Nanobody variants against S-adenosylmethionine decarboxylase

The target was the S-adenosylmethionine decarboxylase proenzyme from Pseudomonadota, the precursor of an enzyme of polyamine synthesis. The site comprised a helical stretch and neighbouring loops and strands, mixing exposed hydrophobic side chains with several acidic ones.

Target sequence: MKNLQSVVPIAPAATPRKATGLHLIGDLYGCLCDSRLMLDAEYLETFCKERVAAAGLTAVGSLFHSFGEGGGVTGVVVLAESHLSIHTWPEAGYVTLDVYVCNYTANNRPKAQKLFDDLQAAFNPKDPHLHRVDRA

Starting nanobody: ELQLVESGGGLVQAGGSLTVSCAASGRTFRIYYMGWSRQAPGKERELVAGIWIGGETAYADTVKGRFTISRDNAKNTLYLQMNSLKPEDTAMYYCAAHVPIGSRRVKTYWGQGTQVTVSG

Predicted starting complex, target first:
Amino acid sequence: MKNLQSVVPIAPAATPRKATGLHLIGDLYGCLCDSRLMLDAEYLETFCKERVAAAGLTAVGSLFHSFGEGGGVTGVVVLAESHLSIHTWPEAGYVTLDVYVCNYTANNRPKAQKLFDDLQAAFNPKDPHLHRVDRA
Amino acid sequence: ELQLVESGGGLVQAGGSLTVSCAASGRTFRIYYMGWSRQAPGKERELVAGIWIGGETAYADTVKGRFTISRDNAKNTLYLQMNSLKPEDTAMYYCAAHVPIGSRRVKTYWGQGTQVTVSG
Repeated sequence: MKNLQSVVPIAPAATPRKATGLHLIGDLYGCLCDSRLMLDAEYLETFCKERVAAAGLTAVGSLFHSFGEGGGVTGVVVLAESHLSIHTWPEAGYVTLDVYVCNYTANNRPKAQKLFDDLQAAFNPKDPHLHRVDRA
Repeated sequence: ELQLVESGGGLVQAGGSLTVSCAASGRTFRIYYMGWSRQAPGKERELVAGIWIGGETAYADTVKGRFTISRDNAKNTLYLQMNSLKPEDTAMYYCAAHVPIGSRRVKTYWGQGTQVTVSG
């Protein structure tokens, strides 16, 4: 070997996977919602897990942390093939929301979209900025 | 316990204006959020406007541009200026406030409401 470099792909991992992952991202401004969704870590955790189940996804764990002092909540729900993450900024009426699904064994894209839409609707943002990213 | 007392409701002609207020008193912690909801007869309570501790506001589409929420943090008093009132704005208007309980939760306090009736 003396060299080369740099770039030998190891991969027959070039074999195509069946589907790309989907990442839905929301920057939710001007939220007019039940303020417990922004301030109460236990309430938000329960709500997110209920919405995960309603979307037909499987939660396998979760962690929600309150910053106190009106500083909002940050949380994650670990899904069987993906995750949901959320951060609230009550001082600004602002929420960041991420739903990622890996479609490794099934097409979870419609389920991810439903979960994202349900969460967005609950926060009722008056100025949502939404993004969709395909992940390979 | 935090107590919320609304005032300023009454009868007003369509197209008129009215200001309602909500005074917070009692043992108080830092209030993270205050807001107005309303309930018309036979309808469910709906959010009207809210203001966060940092001053950010939000409004229901049905009142945007006509109503203005504001808060005097020194007096712990919430206001709702209602302009261009319509008969469909007739409702009991409730004030809400959210304060922390423990490290992870908040408690919601409600006032008894003040009636706004828009005639004509």

All structures and binding effects here were computed, so experiments might show something different. Numbering runs sequentially along each chain, with no antibody scheme. Each step was compared with the parent, the best design up to that point.

In the starting model, the nanobody's CDR3 followed the target's helical stretch, CDR1 reached the loop at E69 and G70, and CDR2 lay against L32 and the loop around P90.

The first step, Y33L with R105S, gave a predicted loss. Y33 in CDR1 had rested against target S35, while R105 in CDR3 had formed salt bridges with target D40 and E42. Serine has neither the reach nor the charge to replace those bridges, a plausible cost, although the variant could not be placed reliably.

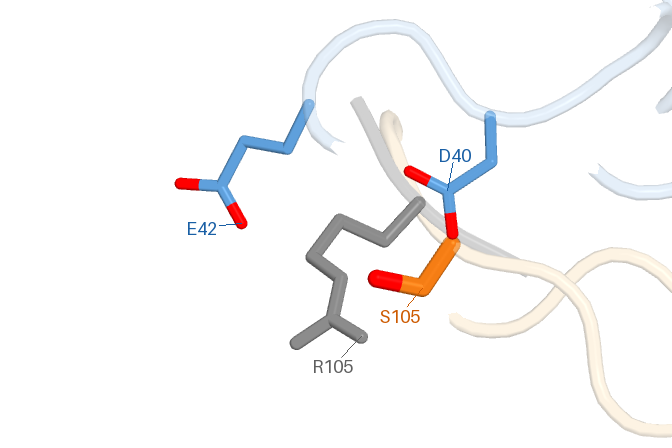
R105S beside target D40 and E42, with the old side chain gray, the new one orange and the target's residues blue. These views use one predicted model apiece and draw its polar contacts as dashes; a bond that most other predictions lack is treated as absent in the text.

H98N with R105K, both in CDR3, was predicted to impair binding. H98 had hydrogen-bonded to target S35 and lain against S35 and R36. Lysine preserved the charge at 105 but lacks arginine's broad guanidinium group, which may better span two carboxylates. With the binding mode uncertain, either mutation could have been responsible.

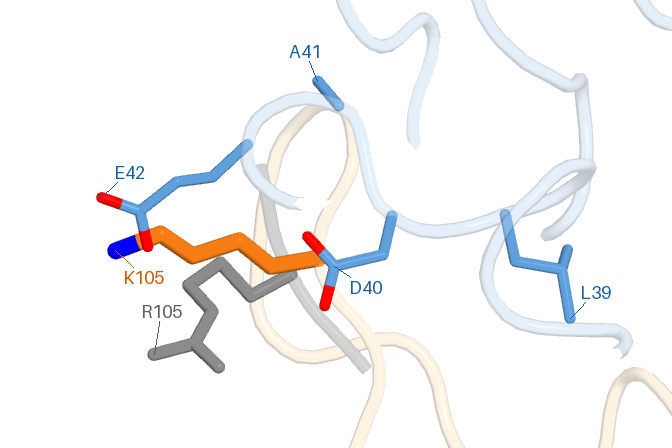
R105K overlaid on the parent's pose, near target D40 and E42.

The pair A58Y and V106S was inferior by the score. A58 in CDR2 had touched target L32, and V106 in CDR3 had sat against target L39 and D40, its backbone bonded to D40. No dependable model emerged, but tyrosine may have crowded one leucine while serine withdrew hydrophobic cover from the other.

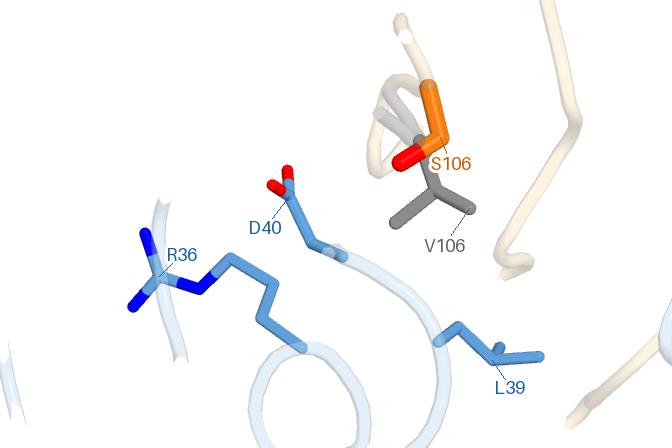
V106S overlaid on the parent's pose, with target R36, L39 and D40.

Introducing R104N and R105Q into CDR3 was expected to reduce affinity. R104 had formed a salt bridge with target E45 and hydrogen bonds to the backbones of target A41 and F64. The variant had no clear orientation, and neutralizing both arginines probably spoiled the charge match with the target's D40, E42 and E45.

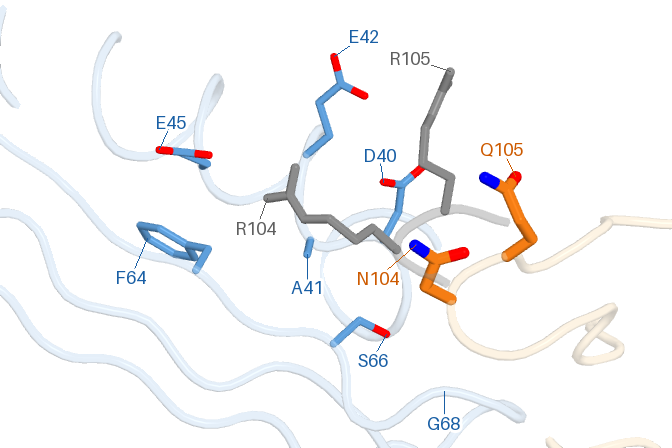
R104N and R105Q with target D40, A41, E42, E45 and F64.

Y32D with Y59A was predicted to destabilize the complex. Y32 in CDR1 had covered target L39, E69 and G70, hydrogen-bonding to the backbone of the latter two, whereas Y59 in CDR2 only grazed target L32 and K126. Trading a ring for a negative charge near E69 seemed the likelier problem, though the new contacts remained unresolved.

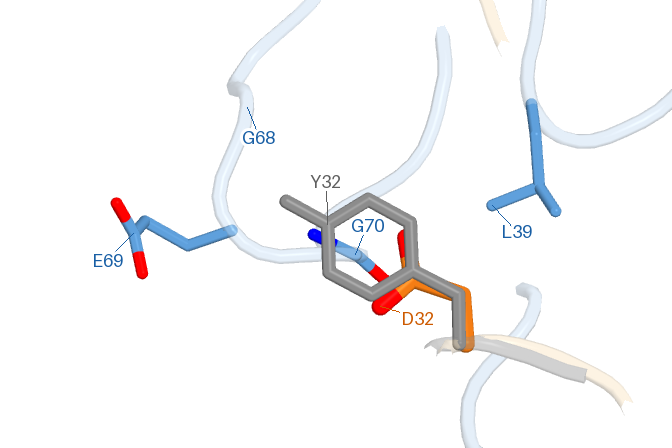
Y32D superimposed on the parent's pose, beside target L39, E69 and G70.

Next came Y33N with Y59F, a predicted loss. The first mutation removed the ring that had met target S35, and the second removed only a hydroxyl at the interface's edge. That suggested a role for Y33, but there was no trustworthy structure to confirm it.

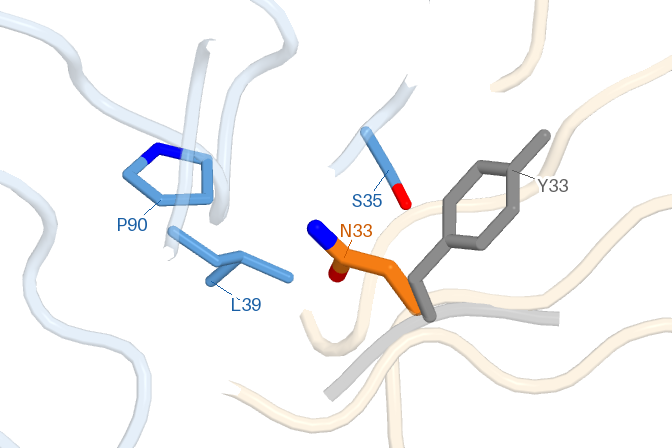
Y33N overlaid on the parent's pose, with target S35, L39 and P90.

G50D combined with H98N was inferior by the score. G50 in CDR2 had just brushed target L32, so aspartate may have put a poorly solvated charge beside a hydrophobic side chain. Asparagine may also have disturbed the bond from position 98 to target S35. The variant's placement was too uncertain to tell.

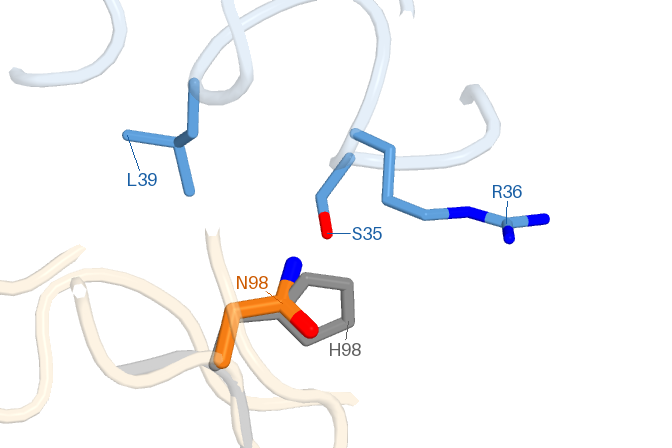
H98N superimposed on the parent's pose, near target S35, R36 and L39.

Two CDR2 mutations, I53F and A58V, were together predicted to impair binding. I53 had made no consistent target contact, while A58 already reached target L32. Both replacements added bulk, and although this variant found no convincing fit, the result agreed with A58Y in suggesting limited room at 58.

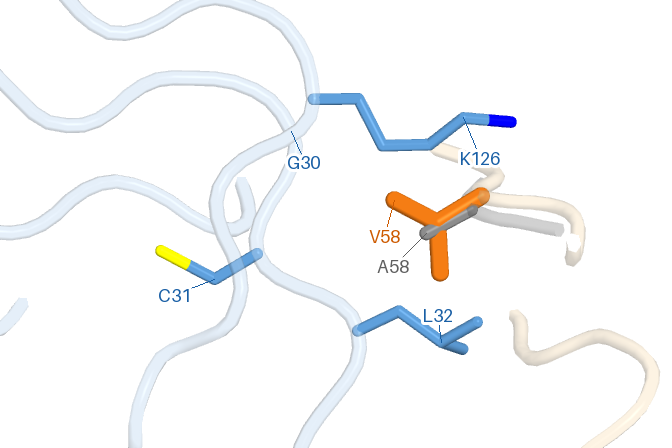
A58V with target G30, C31, L32 and K126.

G55R with Y59D, also in CDR2, was expected to reduce affinity. G55 had no persistent partner and Y59 only skimmed target L32 and K126, so the contacts did not explain the result. The complex was poorly defined, and an effect on the loop's own shape was one possibility.

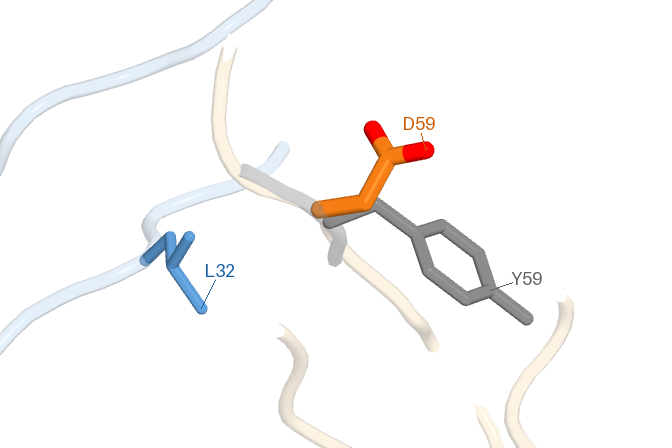
Y59D next to target L32.

Changing the adjacent CDR1 tyrosines by Y32H and Y33W brought a predicted loss. Histidine might not have reached the target backbone at E69 and G70, and tryptophan might have been too large against target S35. Neither could be located with confidence, but keeping both positions aromatic was evidently insufficient.

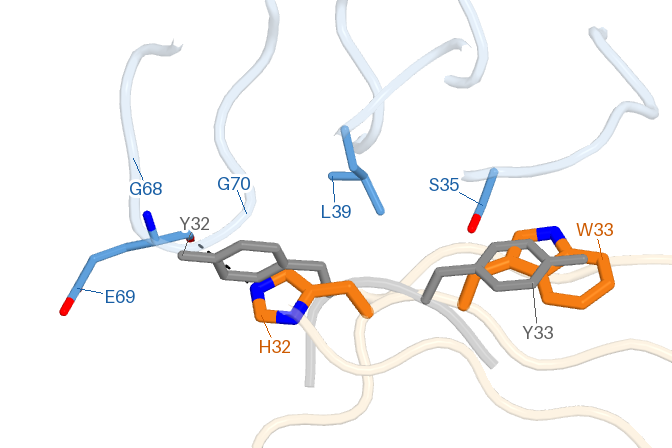
Y32H and Y33W with target S35, L39, E69 and G70.

In CDR3, R104T with T108Y was predicted to destabilize the complex. T108 had made only glancing contact with target R36, whereas R104 had supplied the salt bridge to target E45, which threonine cannot form. No reliable arrangement was obtained, but the result again pointed toward a long, basic side chain at 104.

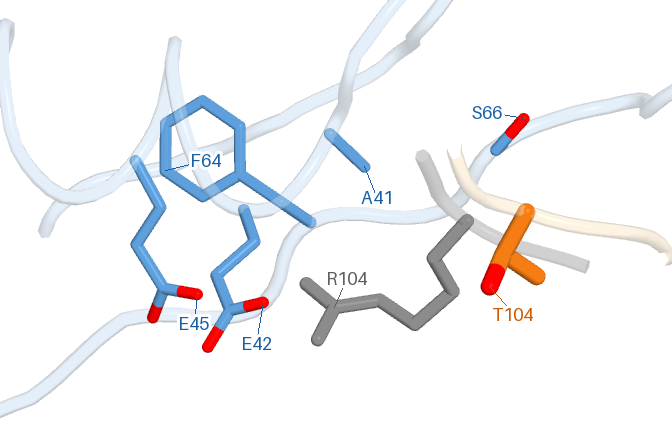
R104T with target A41, E45 and F64.

G50I with E56N, both in CDR2, produced a large predicted gain. Isoleucine packed against target L32, which glycine had hardly reached, and N56 hydrogen-bonded to the backbone of target A92, where glutamate had simply rested. Nearby, binder W52 gained a bond to the target's C31 backbone and contact with A92 while leaving L39, and binder G54 formed a backbone hydrogen bond with target E91. Filling space beside L32 and removing a negative charge near E91 could both have helped. This variant became the parent.

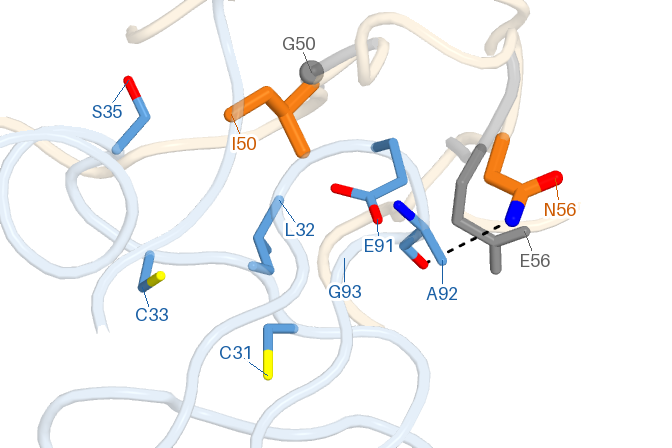
G50I and E56N with target C31, L32, E91 and A92.

On that background, W52F with R104K was inferior by the score. The CDR2 tryptophan had touched target C31, C33, S35, M38, P90, A92 and G93; phenylalanine retained only A92 and G93 and lost the hydrogen bond to C31. Lysine kept the backbone bond to target A41 but not the packing there or the E45 salt bridge, and binder R105 no longer packed against target E42. Both seemingly conservative mutations thus thinned the interface.

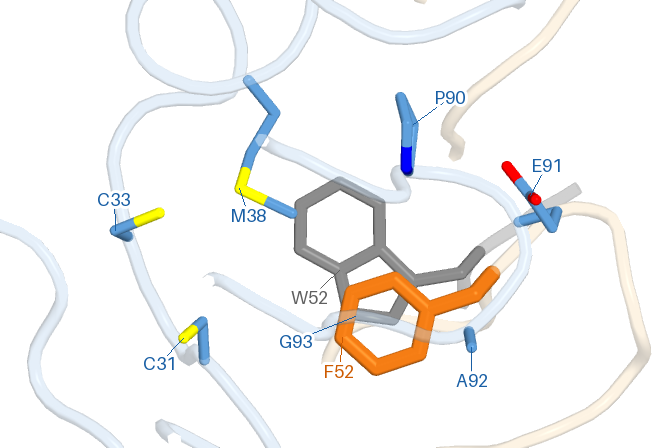
W52F with target C31, M38, P90, A92 and G93.

Y32G with N56I was predicted to impair binding severely. Glycine removed the ring lying on target E69 and G70 and may have loosened CDR1, while isoleucine lacked an amide to offer the target's A92 backbone. Either could explain why the variant had no well-defined position on the target.

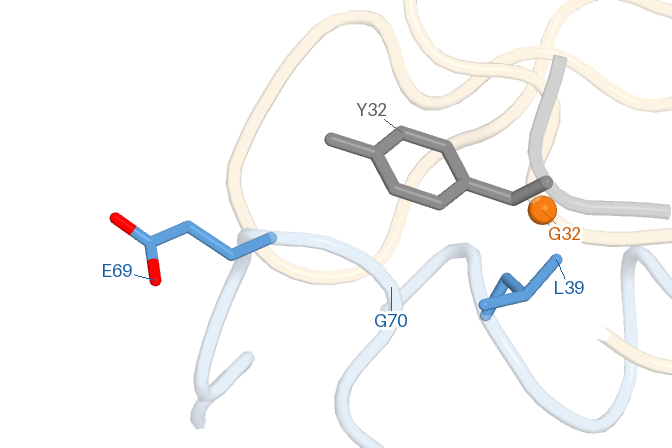
Y32G overlaid on the parent's pose, with target L39, E69 and G70.

Y32F with I50L was expected to reduce affinity sharply. Phenylalanine lacks the hydroxyl, although Y32 in this parent had only packed against target E69 and G70, without its earlier hydrogen bonds. Leucine shifted the side-chain branch beside target L32. The variant gave no credible binding mode, and the old contacts did not readily explain so large an effect.

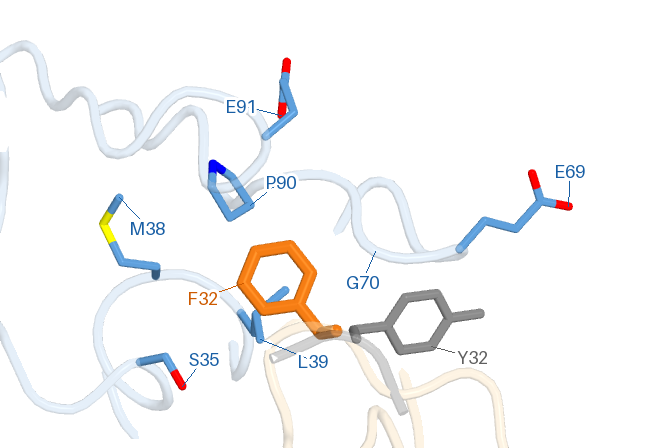
Y32F superimposed on the parent's pose, near target L39, E69 and G70.

I50N with H98S was predicted to improve binding greatly, and both mutations were kept. Asparagine still lay against target L32, so that contact did not require a hydrophobic residue. Serine preserved the hydrogen bond to target S35 while giving up histidine's packing on S35 and R36, and binder T108 gained its own bond to S35, perhaps because the smaller neighbour allowed a closer approach. Binder G54 lost its bond to target E91, and binder W52 and V106 lost packing on target A92 and D40, respectively. The contributions of the two mutations could not be separated.

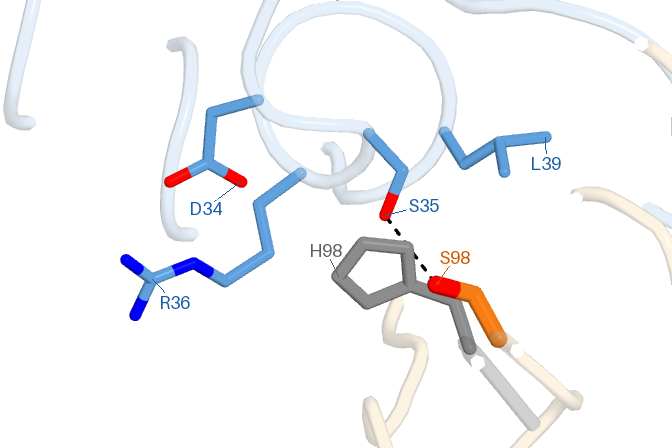
H98S with target D34, S35, R36 and L39.

That variant was the best overall. It differed from the start by G50N, E56N and H98S, was far superior by the score, and had a confidently modelled interface.

Final nanobody: ELQLVESGGGLVQAGGSLTVSCAASGRTFRIYYMGWSRQAPGKERELVANIWIGGNTAYADTVKGRFTISRDNAKNTLYLQMNSLKPEDTAMYYCAASVPIGSRRVKTYWGQGTQVTVSG

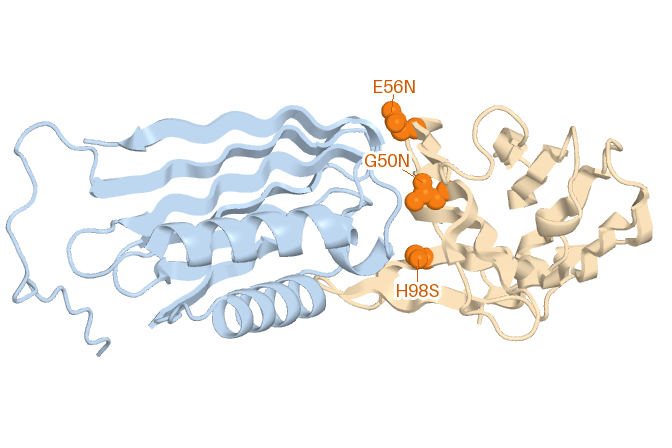
The final complex, with the target pale blue, the nanobody pale orange and the side chains changed by G50N, E56N and H98S as orange spheres.

For this target, the predictions favored arginines at binder positions 104 and 105, facing the acidic D40, E42 and E45. They also favored tryptophan at 52 against target M38 and P90, and tyrosines at 32 and 33 toward the target's E69 loop and S35. Binder V106 covered target L39, while the untested R30, L47 and S103 added contacts with target E69, L32 and S66, respectively.

Around that core, the preferred side chains were modest and neutral: asparagine or isoleucine at 50 and alanine at 58 beside target L32, asparagine at 56 beside target A92, and serine at 98 bonding to target S35. Because mutations always came in pairs, each preference remained an inference. The predictions argued against acidic residues at 32, 50 or 59, extra bulk at 58, and even conservative replacement of Y32, W52, R104 or R105.